Scientist: The target is very-short-patch-repair endonuclease from Eubacteriales: MNENYNPNLKKNSQKLRRSMTKEEKRLWYDCLKVLPLTVKRQQIIGNYIVDFYCAQKKIVIELDGSQHYEEEGHIKDIKRDTFLNENGIRVLRYSNFDVNKNFIAVCDDIRKNLGLIND

The starting binder is a nanobody: QLQLVESGGGLVQAGGSLRLSCTASGSTAFMGWFRQGPGKEREFVAYIFSKNGSTYYADSVKGRFTISRDNAKNTLYLQMNSLKSEDTAVYYCAALYYVEGDLTEVWGKGTRVTVSS

Predicted complex (target, then binder):
């Protein structure tokens, strides 16, 4: 019997994913889903779940303020972003306010960073 | 253990400029500047990731401060322009580096910046 495998830990890890917020749904359906690049939702990278990930460009797209704890130590966020950057992954961050009020500008900035339009 | 050596702090008049340096004794995955003003919590100022060179700035310093790094020398720089009295603080260099596969933080001793009005 293989004692190294614990299916309860695997099952609990999968339960850590969450449903998308209203702003995440808007960004997905109205912007990211229709891009000529594949973007994945709720992707696991290392010990982290990221909102959106484009593997072809190694870019993570995150919405701040939708699932983040307020006033947590800034170093914890820096460790997460450092891990992603050390794996060659860039992180783009947008606020829920910008998705709600400046949506076209958010989508254009994403397209620029994905190399789909020029500066 | 990785070591950080800061320099460049001092007394400067409002509107003036100052350049901080921080040299790491080895490779880092992250380097950044933090500061602690009188009676305040330590806050981030600016940081840069080693691999892709991405930079981030606190809103209070955007447009006035510029972070850069020389990867060959493991040296981080902070150019501070248009200094204000509220920039008075002890400035700390911080880094993250790998120890046995774990990202480990290290801090410099700090360098004092005093902006006189």
């Amino acid at each position: 019997m293989n004692e190294n495998y614990n299916p309860n830990l695997k099952k609990n890890s999968q339960k850590l994913r969450r449903s998308m917020t209203k702003e995440e749904k808007r960004l997905w359906y109205d912007c990211l889903k229709v891009l000529p690049l594949t973007v994945k939702r709720q992707q696991i990278i290392g010990n982290y779940i990221v909102d959106f990930y484009c593997a072809q460009k190694k870019i993570v797209i995150e919405l701040d303020g939708s699932q983040h704890y307020e006033e947590e130590g800034h170093i914890k966020d820096i460790k997460r972003d450092t891990f992603l950057n050390e794996n060659g992954i860039r992180v783009l961050r947008y606020s829920n306010f910008d998705v709600n009020k400046n949506f076209i500008a958010v989508c254009d900035d994403i397209r620029k960073n994905l190399g789909l339009i020029n500066d | 253990q990785l070591q950080l050596v800061e320099s460049g702090g001092g007394l400067v008049q409002a509107g003036g400029s100052l350049r901080l340096s921080c040299t790491a004794s080895g490779s880092t995955a992250f380097m950044g500047w933090f500061r602690q003003g009188p009676g305040k919590e330590r806050e981030f100022v600016a940081y840069i990731f080693s691999k892709n060179g991405s930079t981030y700035y606190a809103d209070s310093v955007k447009g006035r401060f510029t972070i850069s790094r020389d990867n060959a020398k493991n040296t981080l720089y902070l150019q501070m322009n248009s200094l204000k009295s509220e920039d008075t603080a002890v400035y700390y260099c911080a880094a993250l580096y790998y120890v046995e596969g774990d990202l480990t933080e290290v801090w410099g001793k700090g360098t004092r910046v005093t902006v006189s009005s």

Where do they meet?

Colleague: Mainly along a target helix spanning His74 to Glu86, and the stretch just beyond it. Numbering is sequential along each chain, without an antibody scheme. The nanobody's Phe30, Phe34, Tyr47, Phe49, Leu96 and Leu103 gather around target Ile78 and Thr82, while its Lys51 and Asn52 hydrogen-bond to the helix's end. All structures and binding effects here are computed, and only experiments could confirm them.

Scientist: What happens on changing the binder's leucine 103 to threonine?

Colleague: The edit is predicted to be damaging. Leu103 rests against target Thr82, and the mutant has no reliable docking position. Threonine is shorter and more polar, so it probably covers that patch poorly.

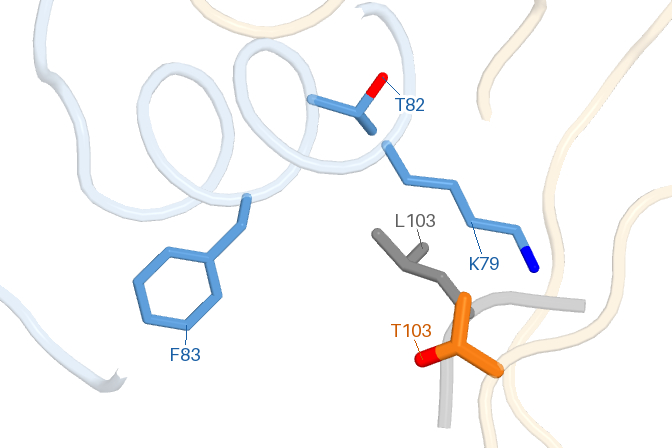
Leucine 103 to threonine, overlaid on the parent pose, with the old side chain gray, the new one orange and target Lys79, Thr82 and Phe83 blue. Dashes in these pictures mark polar contacts in a single prediction; a bond that most other predictions lack is treated as absent in the text.

Scientist: And asparagine 52 to leucine?

Colleague: That mutant is superior by the score and becomes the parent sequence. Asn52 hydrogen-bonds to target Asn85. Leucine bonds to it through the backbone and lies against target Asn85, Gly88 and Arg90, while binder Lys51 gains a backbone bond to Asn85. A nonpolar side chain seems to suit this turn, with the backbone supplying the polar contacts.

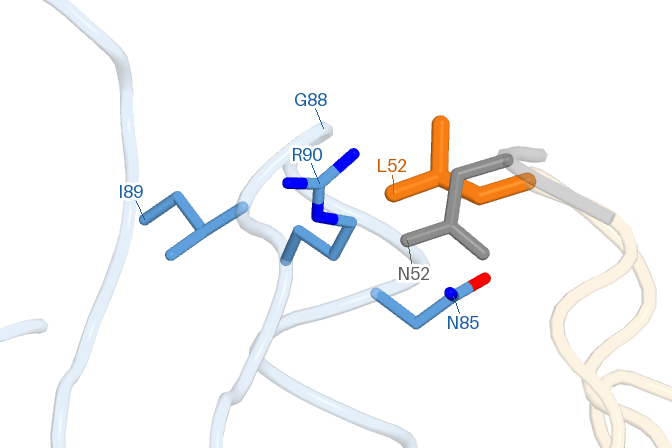
Asparagine 52 to leucine, beside target Asn85, Gly88, Ile89 and Arg90.

Scientist: What about phenylalanine 30 to serine, serine 50 to phenylalanine and aspartate 102 to glutamate together?

Colleague: The predicted effect is positive, and all three enter the parent sequence. Phe30 touches target Ile78 and Thr82; serine gives up Ile78 but adds a hydrogen bond to Thr82. Position 50 only grazes the target, and 102 has no lasting contact before or after. The new bond is a plausible cause, but no edit is tested alone.

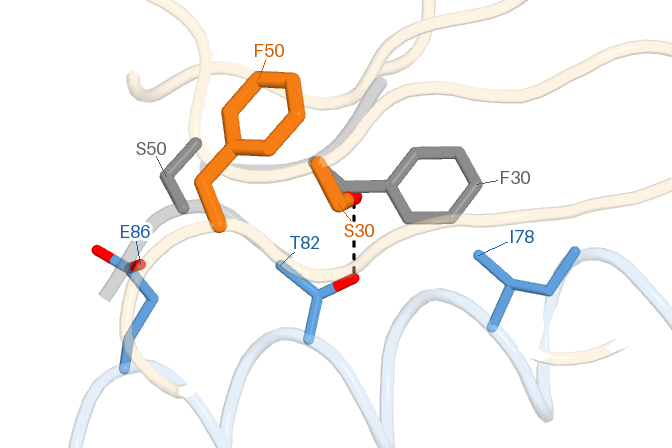
Phenylalanine 30 to serine and serine 50 to phenylalanine, with target Ile78, Thr82 and Glu86.

Scientist: How does lysine 51 to arginine fare?

Colleague: It is predicted to be tolerated, without a gain, so lysine stays. Both residues lie along target Asn85 and Glu86 and make the same hydrogen bonds, suggesting either long, positive side chain serves.

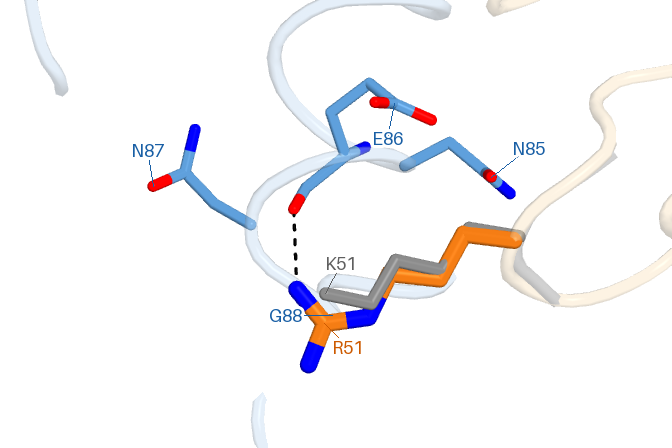
Lysine 51 to arginine, near target Asn85, Glu86, Asn87 and Gly88.

Scientist: Suppose we change tyrosine 47 to valine and leucine 96 to threonine?

Colleague: The predicted effect is strongly negative. Both original residues touch target Ile78, and Leu96 also reaches Lys79 and Thr82. The mutant cannot be placed with confidence, perhaps because shortening both side chains hollows out the hydrophobic center of the interface.

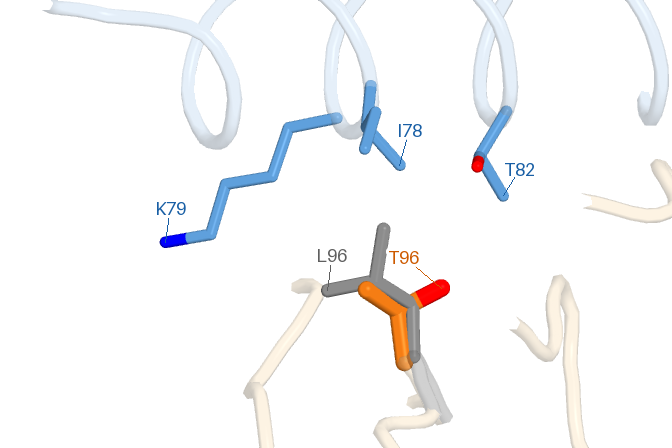
Leucine 96 to threonine, overlaid on the parent pose by target Ile78, Lys79 and Thr82.

Scientist: And phenylalanine 49 to serine, tyrosine 56 to methionine and leucine 103 to isoleucine?

Colleague: That mutant is inferior by the score. Ser49 hydrogen-bonds to target Asn85 but loses the ring's contacts with Tyr69, Asp81 and Thr82. Met56 loses target Tyr69 and a bond to the Val91 backbone, and Ile103 trades target Phe83 for Lys79. Binder residues 51 and 52 also lose their backbone bonds to Asn85. Two additions apparently fail to compensate: binder Ser54 bonds to target Asn85, and binder Glu105 forms a salt bridge with target Lys79.

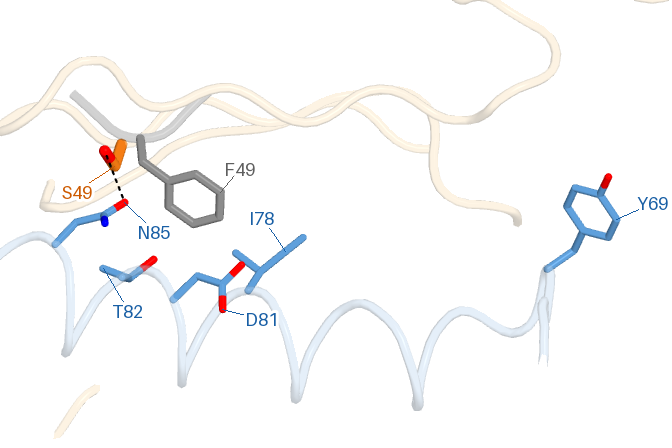
Phenylalanine 49 to serine, among target Tyr69, Ile78, Asp81, Thr82 and Asn85.

Scientist: What of leucine 96 to asparagine with leucine 103 to asparagine?

Colleague: The pair is predicted to be severely damaging. Together the leucines cover target Ile78, Lys79, Thr82 and Phe83, and no convincing complex emerges without them. Asparagine is close in size, but its amide is costly to bury without partners, which may explain the loss.

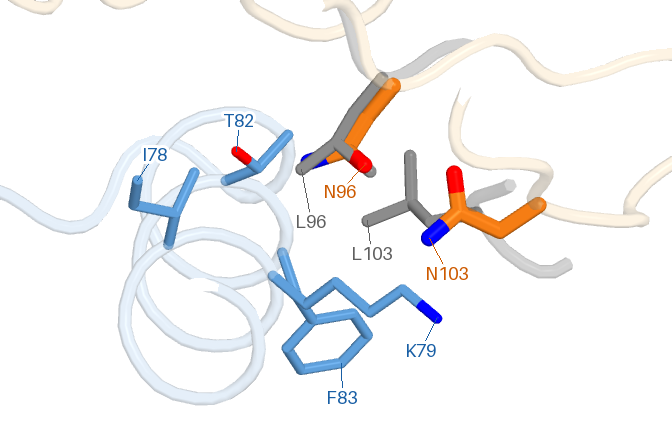
Leucines 96 and 103 to asparagine, overlaid on the parent pose by target Ile78, Lys79, Thr82 and Phe83.

Scientist: How about serine 30 to lysine?

Colleague: It is far inferior by the score. Serine sits against target Thr82 and hydrogen-bonds to it, whereas the mutant's placement is uncertain. Bulk alone is an unlikely reason, since phenylalanine fits here in the starting design. A confined positive charge near target Lys79 may be the trouble.

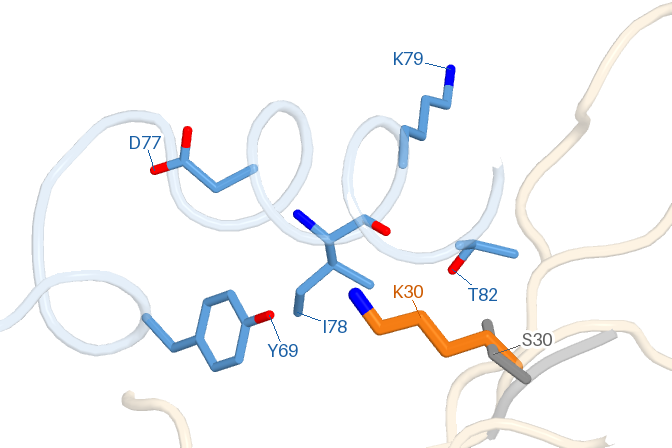
Serine 30 to lysine, overlaid on the parent pose near target Tyr69, Asp77, Ile78, Lys79 and Thr82.

Scientist: And phenylalanine 50 to leucine with serine 54 to threonine?

Colleague: The predicted effect is neutral, and the parent sequence stands. Both positions merely brush target Asn85 before and after, so there seems little to gain or lose.

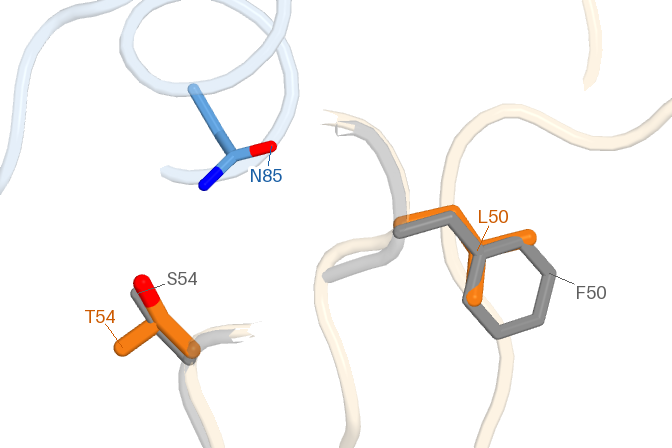
Serine 54 to threonine and phenylalanine 50 to leucine, with target Asn85.

Scientist: What does leucine 96 to serine do alone?

Colleague: Its predicted effect is sharply negative. Leucine's contacts with target Ile78, Lys79 and Thr82 give way to no dependable arrangement. This isolates position 96, where a small polar group probably cannot replace leucine's hydrocarbon surface.

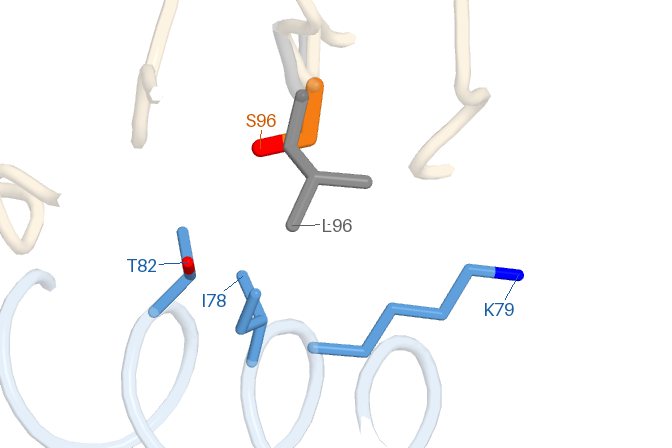
Leucine 96 to serine, overlaid on the parent pose against target Ile78, Lys79 and Thr82.

Scientist: And leucine 96 to aspartate?

Colleague: That is predicted to be highly damaging too, again without a trustworthy pose. Although target Lys79 offers an opposite charge, burying a carboxylate where leucine meets Ile78 and Thr82 likely costs more than a salt bridge could repay.

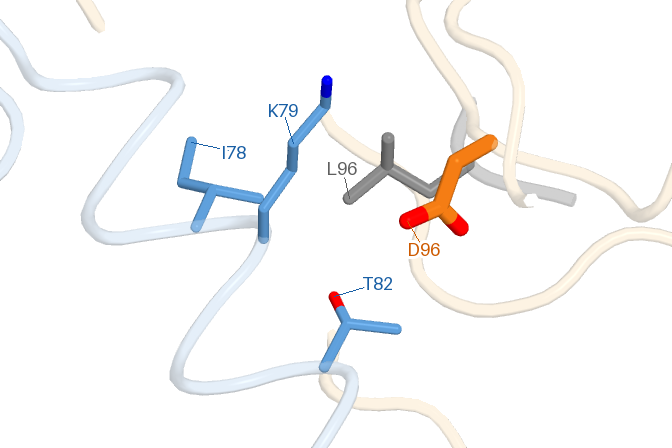
Leucine 96 to aspartate, overlaid on the parent pose beside target Ile78, Lys79 and Thr82.

Scientist: What follows from tyrosine 47 to glutamate, leucine 52 to methionine and leucine 96 to tryptophan?

Colleague: The mutant is greatly inferior by the score, and it docks differently. Positions 47 and 96 leave target Ile78: Glu47 bonds to target Tyr53 and pairs with Lys58, while Trp96 meets target Lys57 and Lys58. Met52 shifts from the patch around target Gly88 to Phe83 and Asn87. The original site may not accept the added charge and bulk, though the edits cannot be separated.

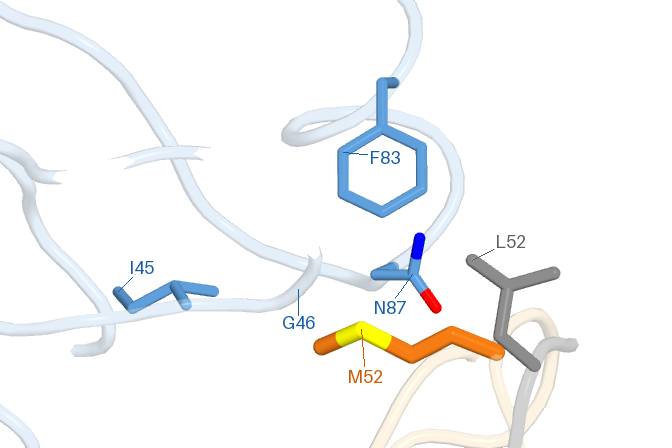
Leucine 52 to methionine, with the old binder overlaid on the new pose near target Ile45, Gly46, Phe83 and Asn87.

Scientist: How about serine 54 to glutamate and tyrosine 98 to phenylalanine?

Colleague: They are level with the parent sequence by the score and are not kept. Position 54 goes from skimming target Asn85 to a salt bridge with Arg90, and Phe98 preserves the contact with target Glu86. Salt bridges open to water often add little, which could apply here.

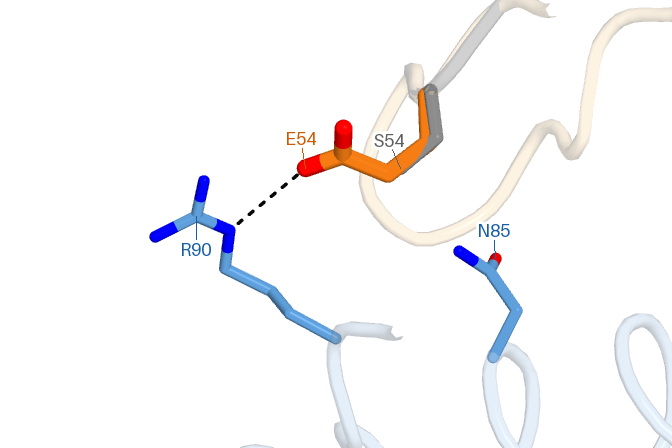
Serine 54 to glutamate, with target Asn85 and Arg90.

Scientist: And tyrosine 47 to arginine, leucine 52 to glutamate and leucine 96 to glycine?

Colleague: The predicted effect is heavily negative, with no credible docking. Charges replace residues that cover target Ile78 and the turn around Gly88, and glycine removes the side chain at 96. That removal might suffice, judging by the single edits there.

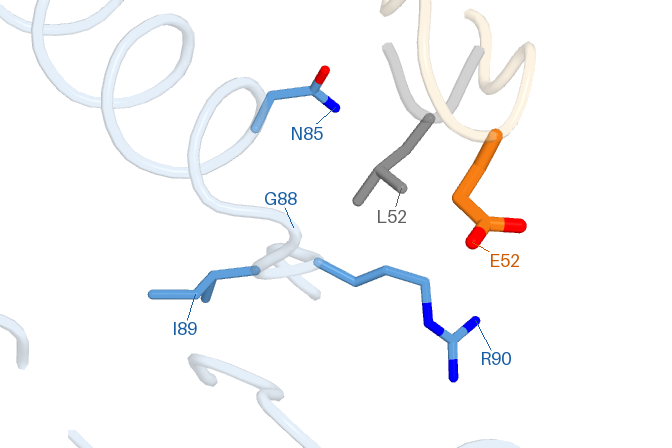
Leucine 52 to glutamate, overlaid on the parent pose by target Asn85, Gly88, Ile89 and Arg90.

Scientist: What about phenylalanine 49 to leucine with serine 54 to valine?

Colleague: This pair is predicted to be advantageous and joins the parent sequence. Leu49 lets go of target Tyr69 but keeps Asp81, Thr82 and Asn85, while Val54, like serine, hardly reaches Asn85. Elsewhere, binder Phe34 gains contact with target Ile75, and binder Tyr56 hydrogen-bonds to target Asp81. The smaller leucine may let its neighbors settle against the helix, but the credit belongs to the pair.

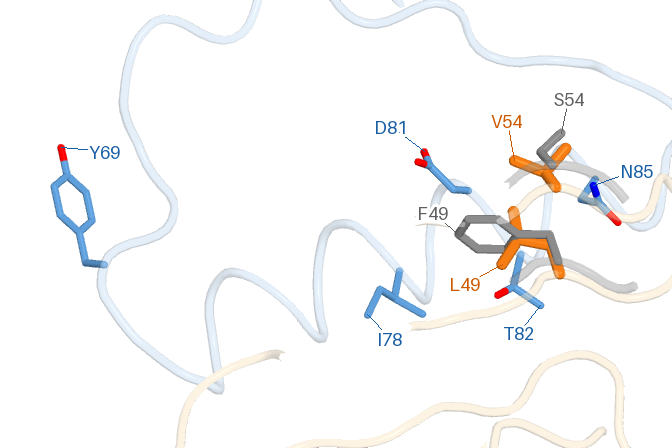
Phenylalanine 49 to leucine and serine 54 to valine, with target Tyr69, Ile78, Asp81, Thr82 and Asn85.

Scientist: And alanine 29 to valine with threonine 104 to valine?

Colleague: The predicted effect is negligible, so neither is carried forward. Val29 adds target Thr82 to alanine's contact with Glu86, but binder Phe34 loses target Ile75, and these may cancel. Position 104 has no persistent contact either way.

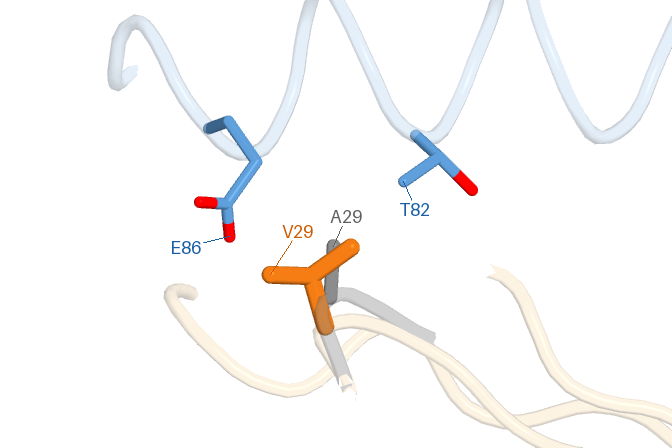
Alanine 29 to valine, beside target Thr82 and Glu86.

Scientist: How do lysine 51 to glycine, leucine 52 to threonine and glutamate 105 to lysine fare?

Colleague: Together they are predicted to be very damaging. Gly51 loses the hydrogen bonds to target Asn85 and Glu86. Thr52 still bonds to target Asn85 but no longer covers Gly88, Ile89 or Arg90. Position 105 touches target Ile75 with either charge, so the visible losses point to 51 and 52, without excluding the charge reversal.

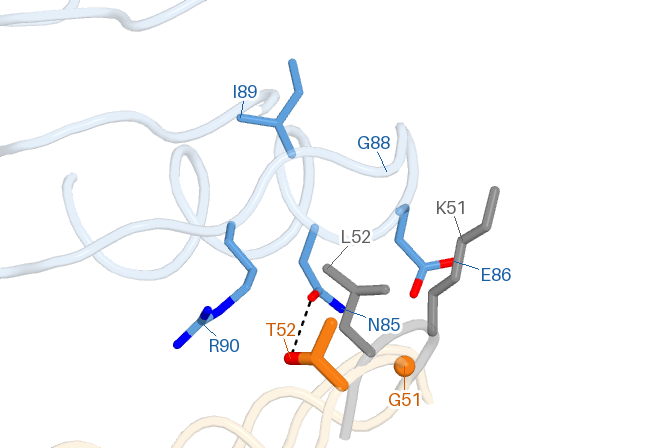
Leucine 52 to threonine and lysine 51 to glycine, near target Asn85, Glu86, Gly88, Ile89 and Arg90.

Scientist: What about leucine 52 to serine alone?

Colleague: It is inferior by the score. Serine keeps the backbone bond to target Asn85 and adds another hydrogen bond, yet loses leucine's close fit against Asn85, Gly88, Ile89 and Arg90. As with the original asparagine, polar bonding appears to be worth less here than covering the turn.

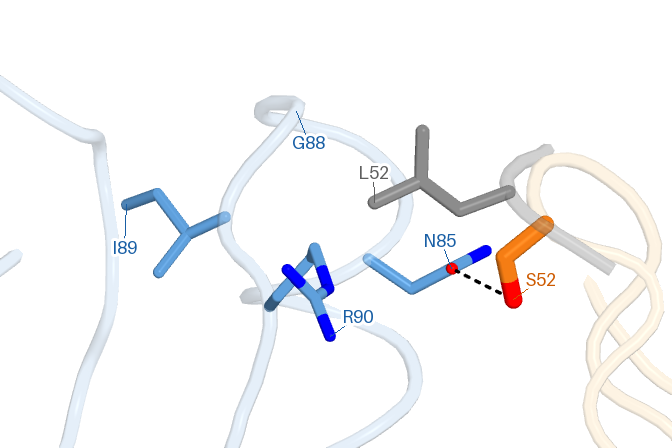
Leucine 52 to serine, with target Asn85, Gly88, Ile89 and Arg90.

Scientist: And tyrosine 98 to serine?

Colleague: The edit is predicted to be tolerated, though it is not adopted. The ring's contact with target Glu86 disappears with no steady replacement, which suggests it contributes little.

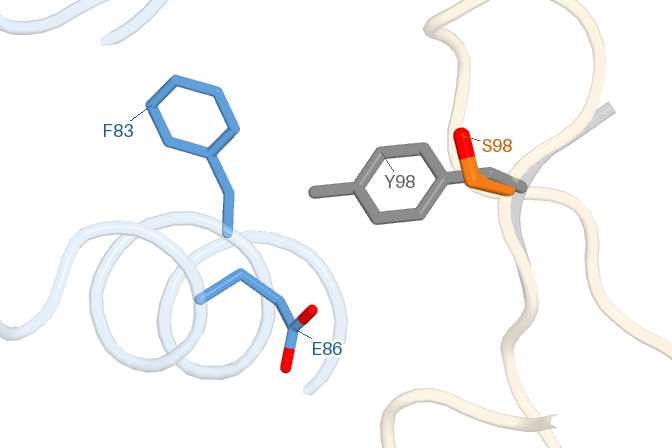
Tyrosine 98 to serine, near target Phe83 and Glu86.

Scientist: Which design comes out best overall?

Colleague: The one carrying Ser30, Leu49, Phe50, Leu52, Val54 and Glu102: QLQLVESGGGLVQAGGSLRLSCTASGSTASMGWFRQGPGKEREFVAYILFKLGVTYYADSVKGRFTISRDNAKNTLYLQMNSLKSEDTAVYYCAALYYVEGELTEVWGKGTRVTVSS

It is far superior to the start by the score, with moderate confidence in its predicted interface.

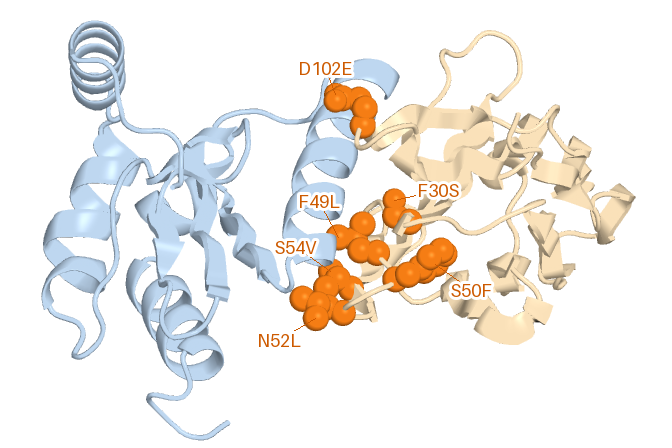
The whole final complex, with the target pale blue, the binder pale orange and side chains that differ from the start as orange spheres.

Scientist: So what does this target want from a binder?

Colleague: The predictions favor hydrophobic cover on the target helix around Ile78 and Thr82, and on the turn from Asn85 to Arg90. Single edits support binder Leu96 most strongly, along with Leu103 on the helix and Leu52 on the turn. Combined edits suggest keeping Tyr47, a nonpolar residue at 49 and a small hydrogen-bonding one at 30. At 51, lysine or arginine serves to engage the helix's end. Binder positions 29, 50, 54, 98 and 104 look more forgiving.

The predictions argue against small polar replacements for those three leucines, aspartate at 96 and lysine at 30. They also give little reason to trade close nonpolar contact for an extra hydrogen bond or salt bridge.